# Designing a nanobody against a resolvase domain

The target is the N-terminal domain of a bacterial resolvase.

Target sequence: MFRAGLYARVSTDDQQTMPLQIRALREYTVRRGWMIALQVKEIGSGASERQLREKLLEAARRREIDVVLVWRLDRWGRSVADLLATLQELEHLGVGFVSLTEALDL

Starting nanobody: EVQLVESGGGLVQPGGSLRLSCTASGMTDGIISMGWYRQAPGNQRELAATISSGGRTNYADSVKGRFTISRDKNTVYLQMNSLKPEDTAVYYCHLLRRDSPYIDRDYWGQGTQVTVSS

Every structure and binding outcome here is a computed prediction, with no affinity measurement behind it.

## CDR3 and the target stretch from Ile36 to Lys41

What does Y102L/D106E do in the binder's CDR3 loop? Computed binding goes down sharply. In the starting design, our template, Tyr102 lies against target Leu52, and Asp106 forms a salt bridge with target Arg26. The variant cannot be placed reliably on the target, so neither substitution can be singled out.

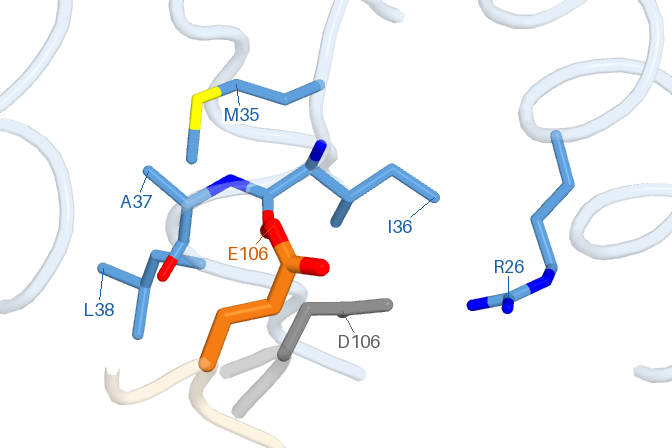
Binder substitution D106E, with the old side chain gray, the new one orange, and target residues including Arg26 and Ile36 blue. Here and below, any dashes link polar atoms that lie close in one sampled model; only those that persist from model to model count as bonds in the text.

How does I103L/D106F fare? It is predicted to be deleterious. The template's Ile103 rests against target Lys55, but the variant's contacts are uncertain. Phenylalanine cannot supply the negative charge that pairs with target Arg26, which may be part of the cost.

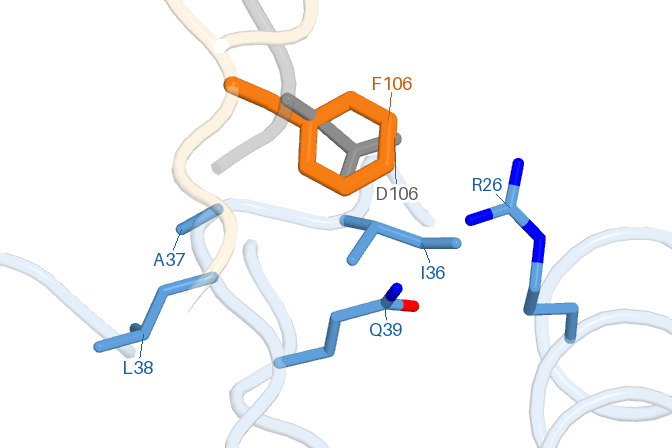
Binder substitution D106F beside target Arg26, Ile36 and Gln39.

What about two isoleucines, L96I/Y102I? Computed binding goes down. Binder position 96 still only grazes target Arg26. Ile102 keeps the backbone hydrogen bond to target Lys41 and the contact with Leu52, and also reaches Lys55, so the contacts do not explain the decline.

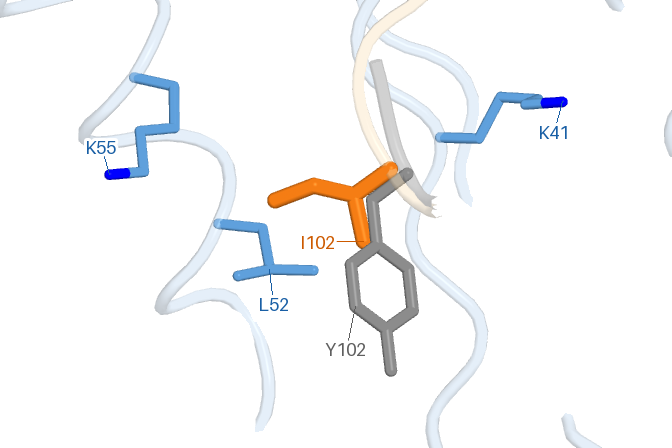
Binder substitution Y102I among target Lys41, Leu52 and Lys55.

Suppose a round combines R98N/Y102S/D104N/D106Y: what follows? The set is predicted to be strongly deleterious, and no dependable arrangement emerges. In the template, Asp104 hydrogen-bonds to target Gln39 and pairs with target Lys41. Neutralizing both it and Asp106 rules out two salt bridges, a plausible reason for the drop.

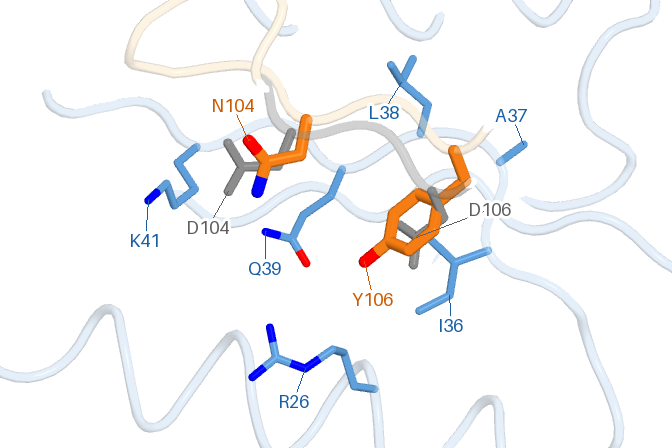
Binder substitutions D106Y/D104N with target Arg26, Gln39 and Lys41.

## Around target Arg26 and Leu38

Which way does L96E/Y102V move things? Computed binding goes down. Binder Glu96 gains a salt bridge to target Arg26 and Val102 keeps the tyrosine's partners, while Asp106 loses its packing against target Ala37. The two acids may compete for one arginine, or valine may cover target Leu52 less well.

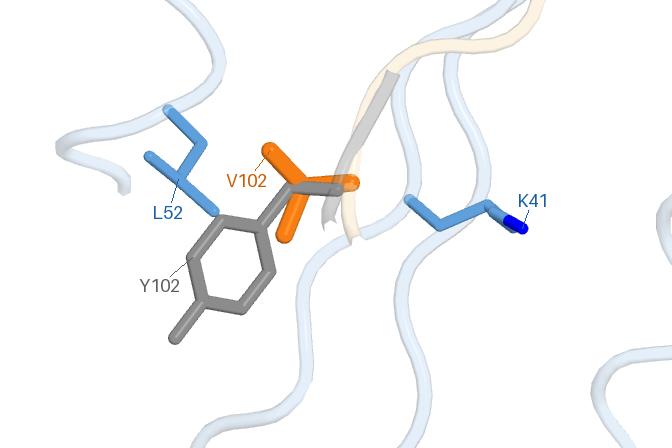
Binder substitution Y102V near target Lys41 and Leu52.

What happens with R98S/I103V/D104I/D106E? Computed binding falls steeply, and the complex is too uncertain to read. Isoleucine at binder position 104 cannot reproduce aspartate's side-chain bonds to target Gln39 and Lys41, although any of the four substitutions could contribute.

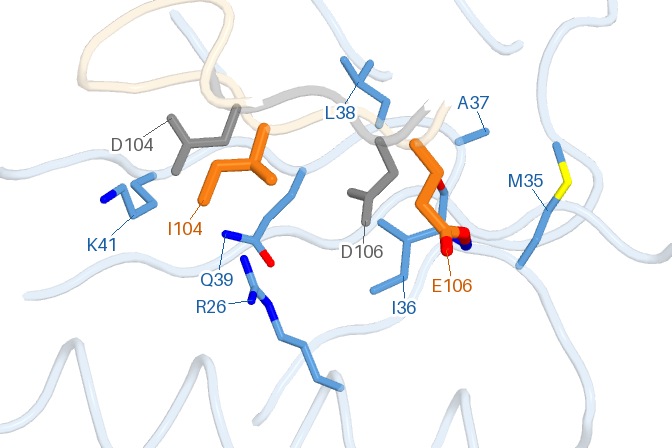
Binder substitutions D106E/D104I alongside target Arg26, Gln39 and Lys41.

And Y102G/D104K/R105V/D106E? This round is predicted to be highly deleterious. With no trustworthy structure, we can only infer: binder Lys104 would put a positive charge where an acid faces target Lys41, and Gly102 may loosen a backbone that pairs with that same residue.

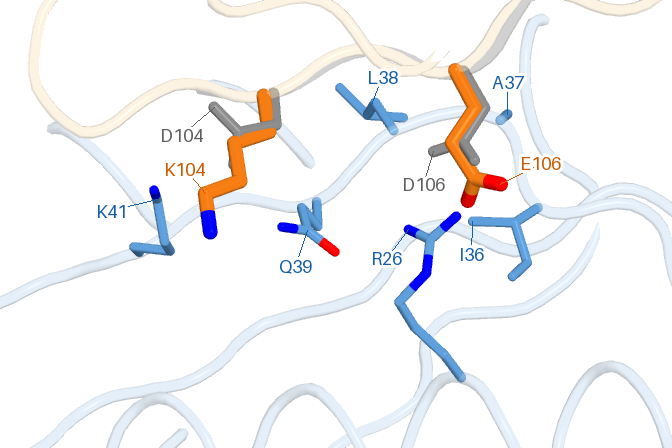
Binder substitutions D106E/D104K, laid onto the template's pose, with target Arg26, Gln39 and Lys41.

Where does R105L/D106N lead? Computed binding goes far down, so the starting design remains the template. Its Arg105 leans on target Leu38, but the variant's placement is unresolved. Asparagine keeps roughly the shape of binder Asp106 without the charge, hinting that charge matters opposite target Arg26.

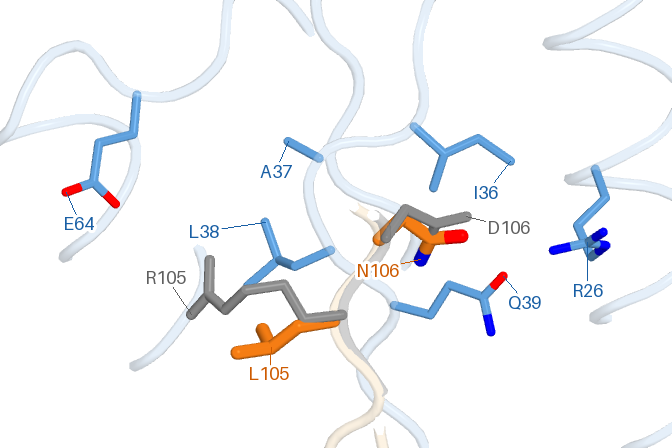
Binder substitutions D106N/R105L with target Arg26, Leu38 and Glu64.

## Beside target Lys41, Leu52 and Lys55

What should we expect from L96F/R98S/D99E/Y102S? Computed binding goes up, and this variant becomes the template. Binder Phe96 packs against target Arg26 and Gln39, while replacing Arg98 removes a positive charge close to target Lys41. Neither Ser98 nor Glu99 holds a steady contact, and Ser102 keeps its backbone bond but gives up target Leu52. Better packing and less repulsion are both plausible, though no substitution is isolated.

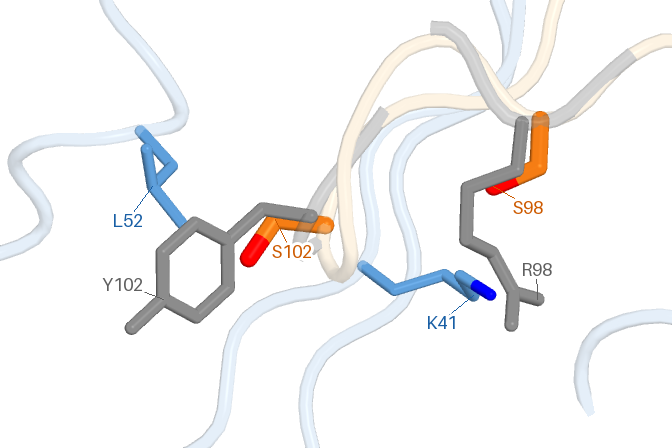
Binder substitutions Y102S/R98S near target Lys41 and Leu52.

How does this template respond to S102D/R105Y? The pair is predicted to be beneficial and is carried forward. Binder Asp102 regains contact with target Leu52. Tyr105 lies against target Leu38 as arginine did, but without a positive charge near target Arg62, which may ease repulsion. Elsewhere, binder Tyr92 meets target Met35, and Pro101 gains a backbone hydrogen bond to target Lys41.

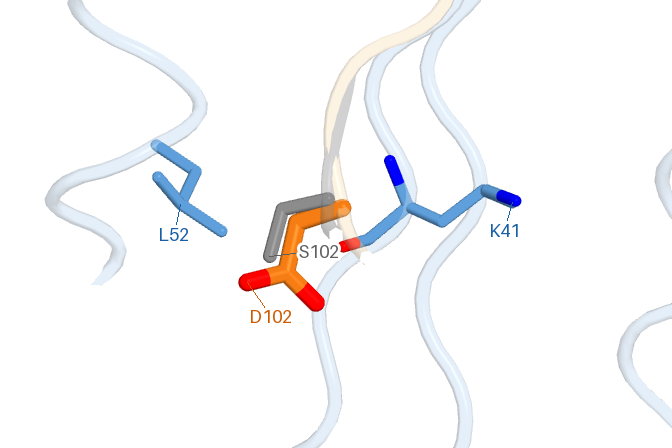
Binder substitution S102D beside target Lys41 and Leu52.

What comes of P101W/I103T? Computed binding drops sharply. Binder Thr103 adds a hydrogen bond to target Lys55, but Trp101 hardly reaches target Lys41, the nanobody shifts, and its Tyr92 leaves target Met35. Proline's rigidity may help hold the loop in a shape that fits.

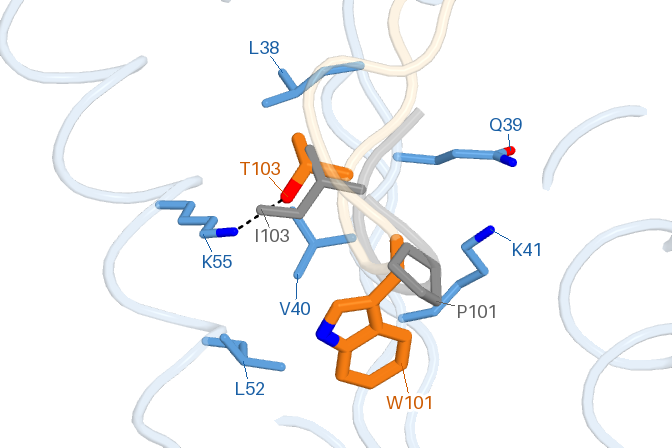
Binder substitutions I103T/P101W with target Lys41, Leu52 and Lys55.

Does F96Y/I103W/Y105F/D106T help or hurt? It is predicted to be strongly deleterious, leaving no credible bound position. Threonine cannot replace the salt bridge from binder Asp106 to target Arg26, and tryptophan may be too bulky where binder Ile103 meets target Lys55.

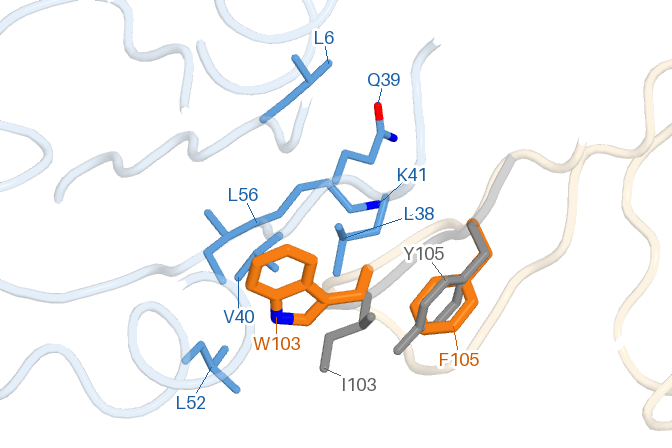
Binder substitutions I103W/Y105F, laid onto the template's pose, with target Leu38, Val40 and Leu52.

What is the effect of D102E/D104W? Computed binding goes down a long way. Binder Glu102 keeps the contacts of Asp102, whereas Trp104 retains only the backbone bond to target Gln39, losing the other Gln39 contacts and the Lys41 salt bridge. Binder Pro101 also loses its hydrogen bond. These losses apparently outweigh a new salt bridge from binder Glu99 to target Lys55.

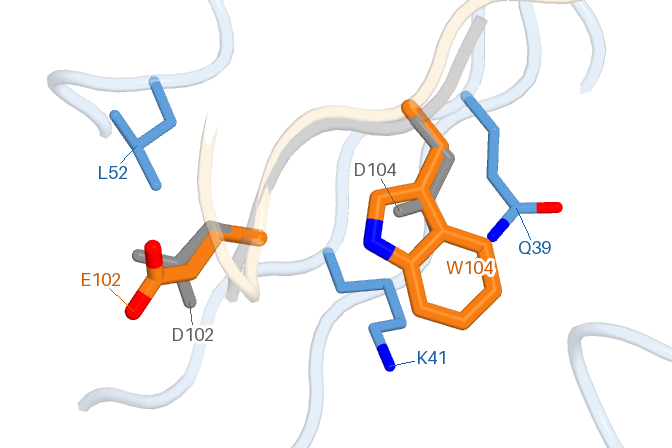
Binder substitutions D102E/D104W with target Gln39, Lys41 and Leu52.

## Binder position 106 and its neighbours

How about P101E/D104T/Y105W/D106W? The combination is predicted to be deleterious. Binder Trp105 extends from target Leu38 to Ala59 and Glu64, and Trp106 covers target Ile36, Ala37 and Gln39. Yet the salt bridges from binder positions 104 and 106 disappear, as does the hydrogen bond from 101. Broader packing seems not to repay the polar losses.

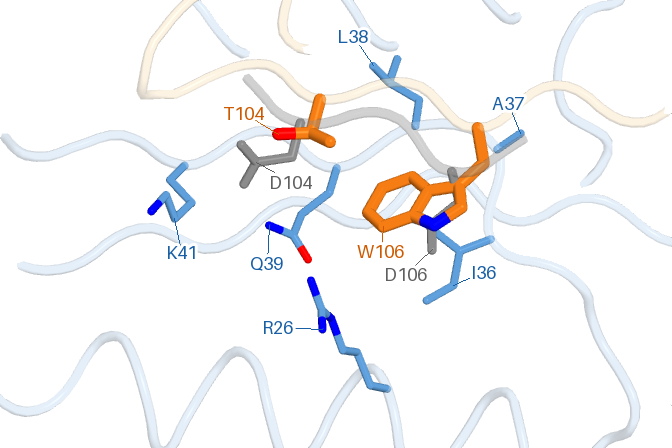
Binder substitutions D106W/D104T among target Arg26, Ile36, Gln39 and Lys41.

What if the same positions take P101Q/D104I/Y105V/D106F? Computed binding falls heavily. Binder Phe106 spreads over target Arg26 and Ile36 through Gln39, but the same two salt bridges are missing, and Val105 only brushes target Leu38. The backbone bonds at binder positions 104 and 106 survive, suggesting that backbone pairing alone is not enough.

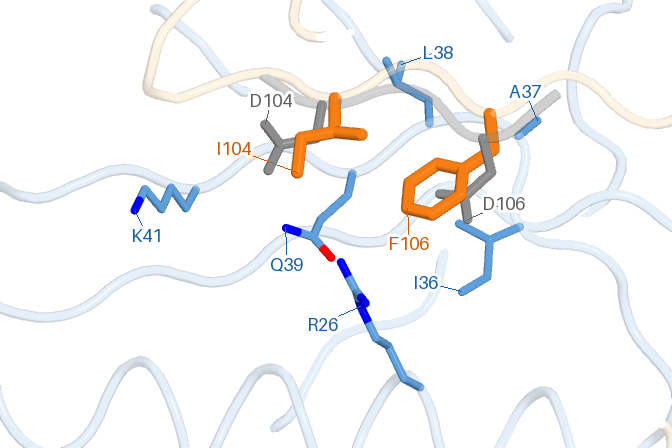
Binder substitutions D106F/D104I with target Arg26, Leu38, Gln39 and Lys41.

How does a round with F96H/D106Q turn out? Computed binding goes down, and the template stands. Binder His96 loses phenylalanine's contact with target Gln39, while Gln106 stays against target Ile36 but forms no salt bridge to Arg26. Hydrogen bonds from binder Pro101 and Asp104 also go, so the cost may be spread along the loop.

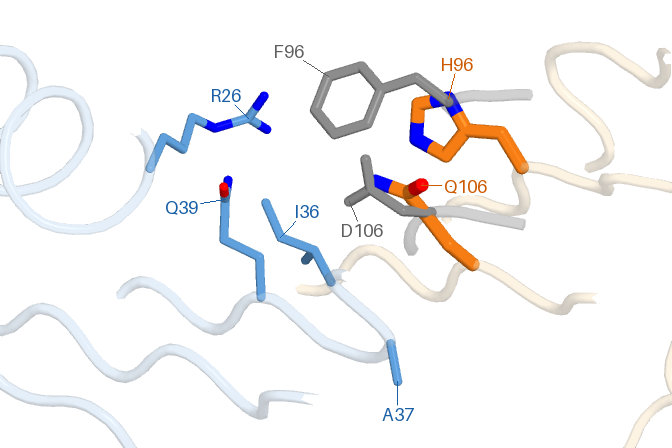
Binder substitutions D106Q/F96H near target Arg26, Ile36 and Gln39.

What does D102Y/D106E bring? It is predicted to be beneficial and gives the new template. Binder Tyr102 packs against target Lys41 as well as Leu52, and Glu106 preserves the bridge to target Arg26. Binder Glu99 pairs with target Lys55 and Trp108 reaches target Met1, although Asp104 loses its Lys41 salt bridge and its packing on Gln39. D106E also appears in three sharply deleterious rounds, so those declines probably depend on the accompanying substitutions or the older template.

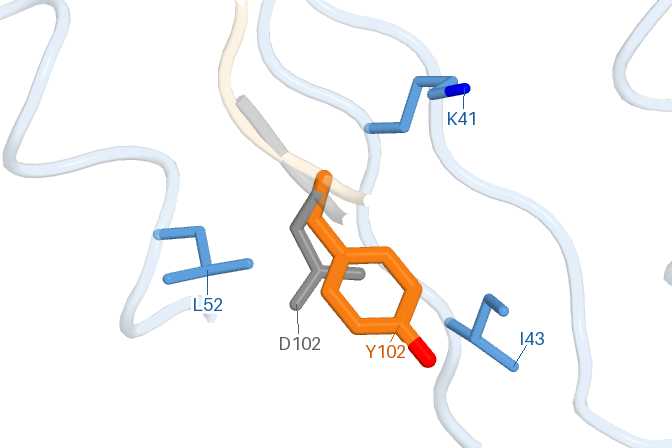
Binder substitution D102Y beside target Lys41, Ile43 and Leu52.

And what of Y105R/E106K? Computed binding goes down steeply, and the pair is dropped. No reliable complex is modelled, but binder Lys106 would face target Arg26 with a like charge, and Arg105 could restore the repulsion near target Arg62.

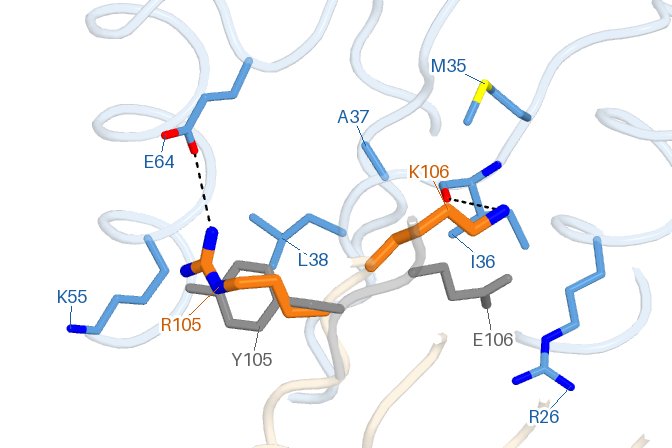
Binder substitutions E106K/Y105R with target Arg26, Leu38 and Glu64.

## The interface as a whole

The best design carries L96F/R98S/D99E/R105Y/D106E, with position 102 back at tyrosine. Its computed binding is far above that of the start, and its interface is predicted with confidence.

Final nanobody: EVQLVESGGGLVQPGGSLRLSCTASGMTDGIISMGWYRQAPGNQRELAATISSGGRTNYADSVKGRFTISRDKNTVYLQMNSLKPEDTAVYYCHLFRSESPYIDYEYWGQGTQVTVSS

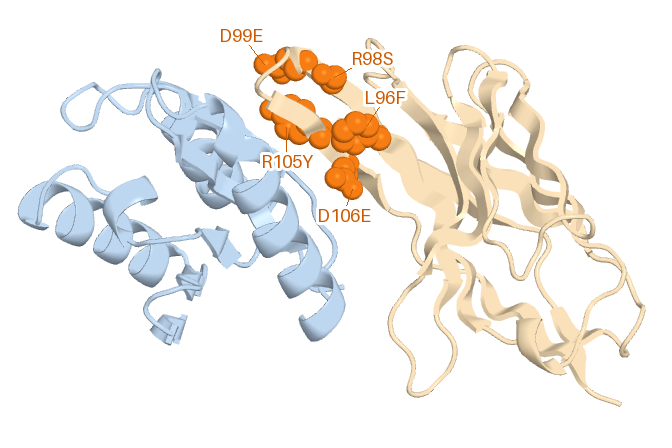
The whole final complex, with the target pale blue, the binder pale orange and side chains that differ from the start as orange spheres.

So what does this target want? The predictions favor a CDR3 whose backbone at positions 102, 104 and 106 pairs with target Lys41, Gln39 and Ala37, supported by framework Tyr92 and Trp108 against target Met35. They favor an acid at binder position 106, facing target Arg26, and aspartate at 104, hydrogen-bonded to target Gln39. Every round that removes either acid lowers computed binding, though always alongside other substitutions.

Around that core, the favored binder has Pro101 by target Lys41, Tyr102 on target Leu52, Ile103 and Glu99 at target Lys55, and Tyr105 on target Leu38, together with phenylalanine at 96 and a small neutral residue at 98. The predictions argue against positive charges at binder positions 98, 104, 105 and 106, and against trading the two central acids for hydrophobic bulk, even when that bulk touches more of the target.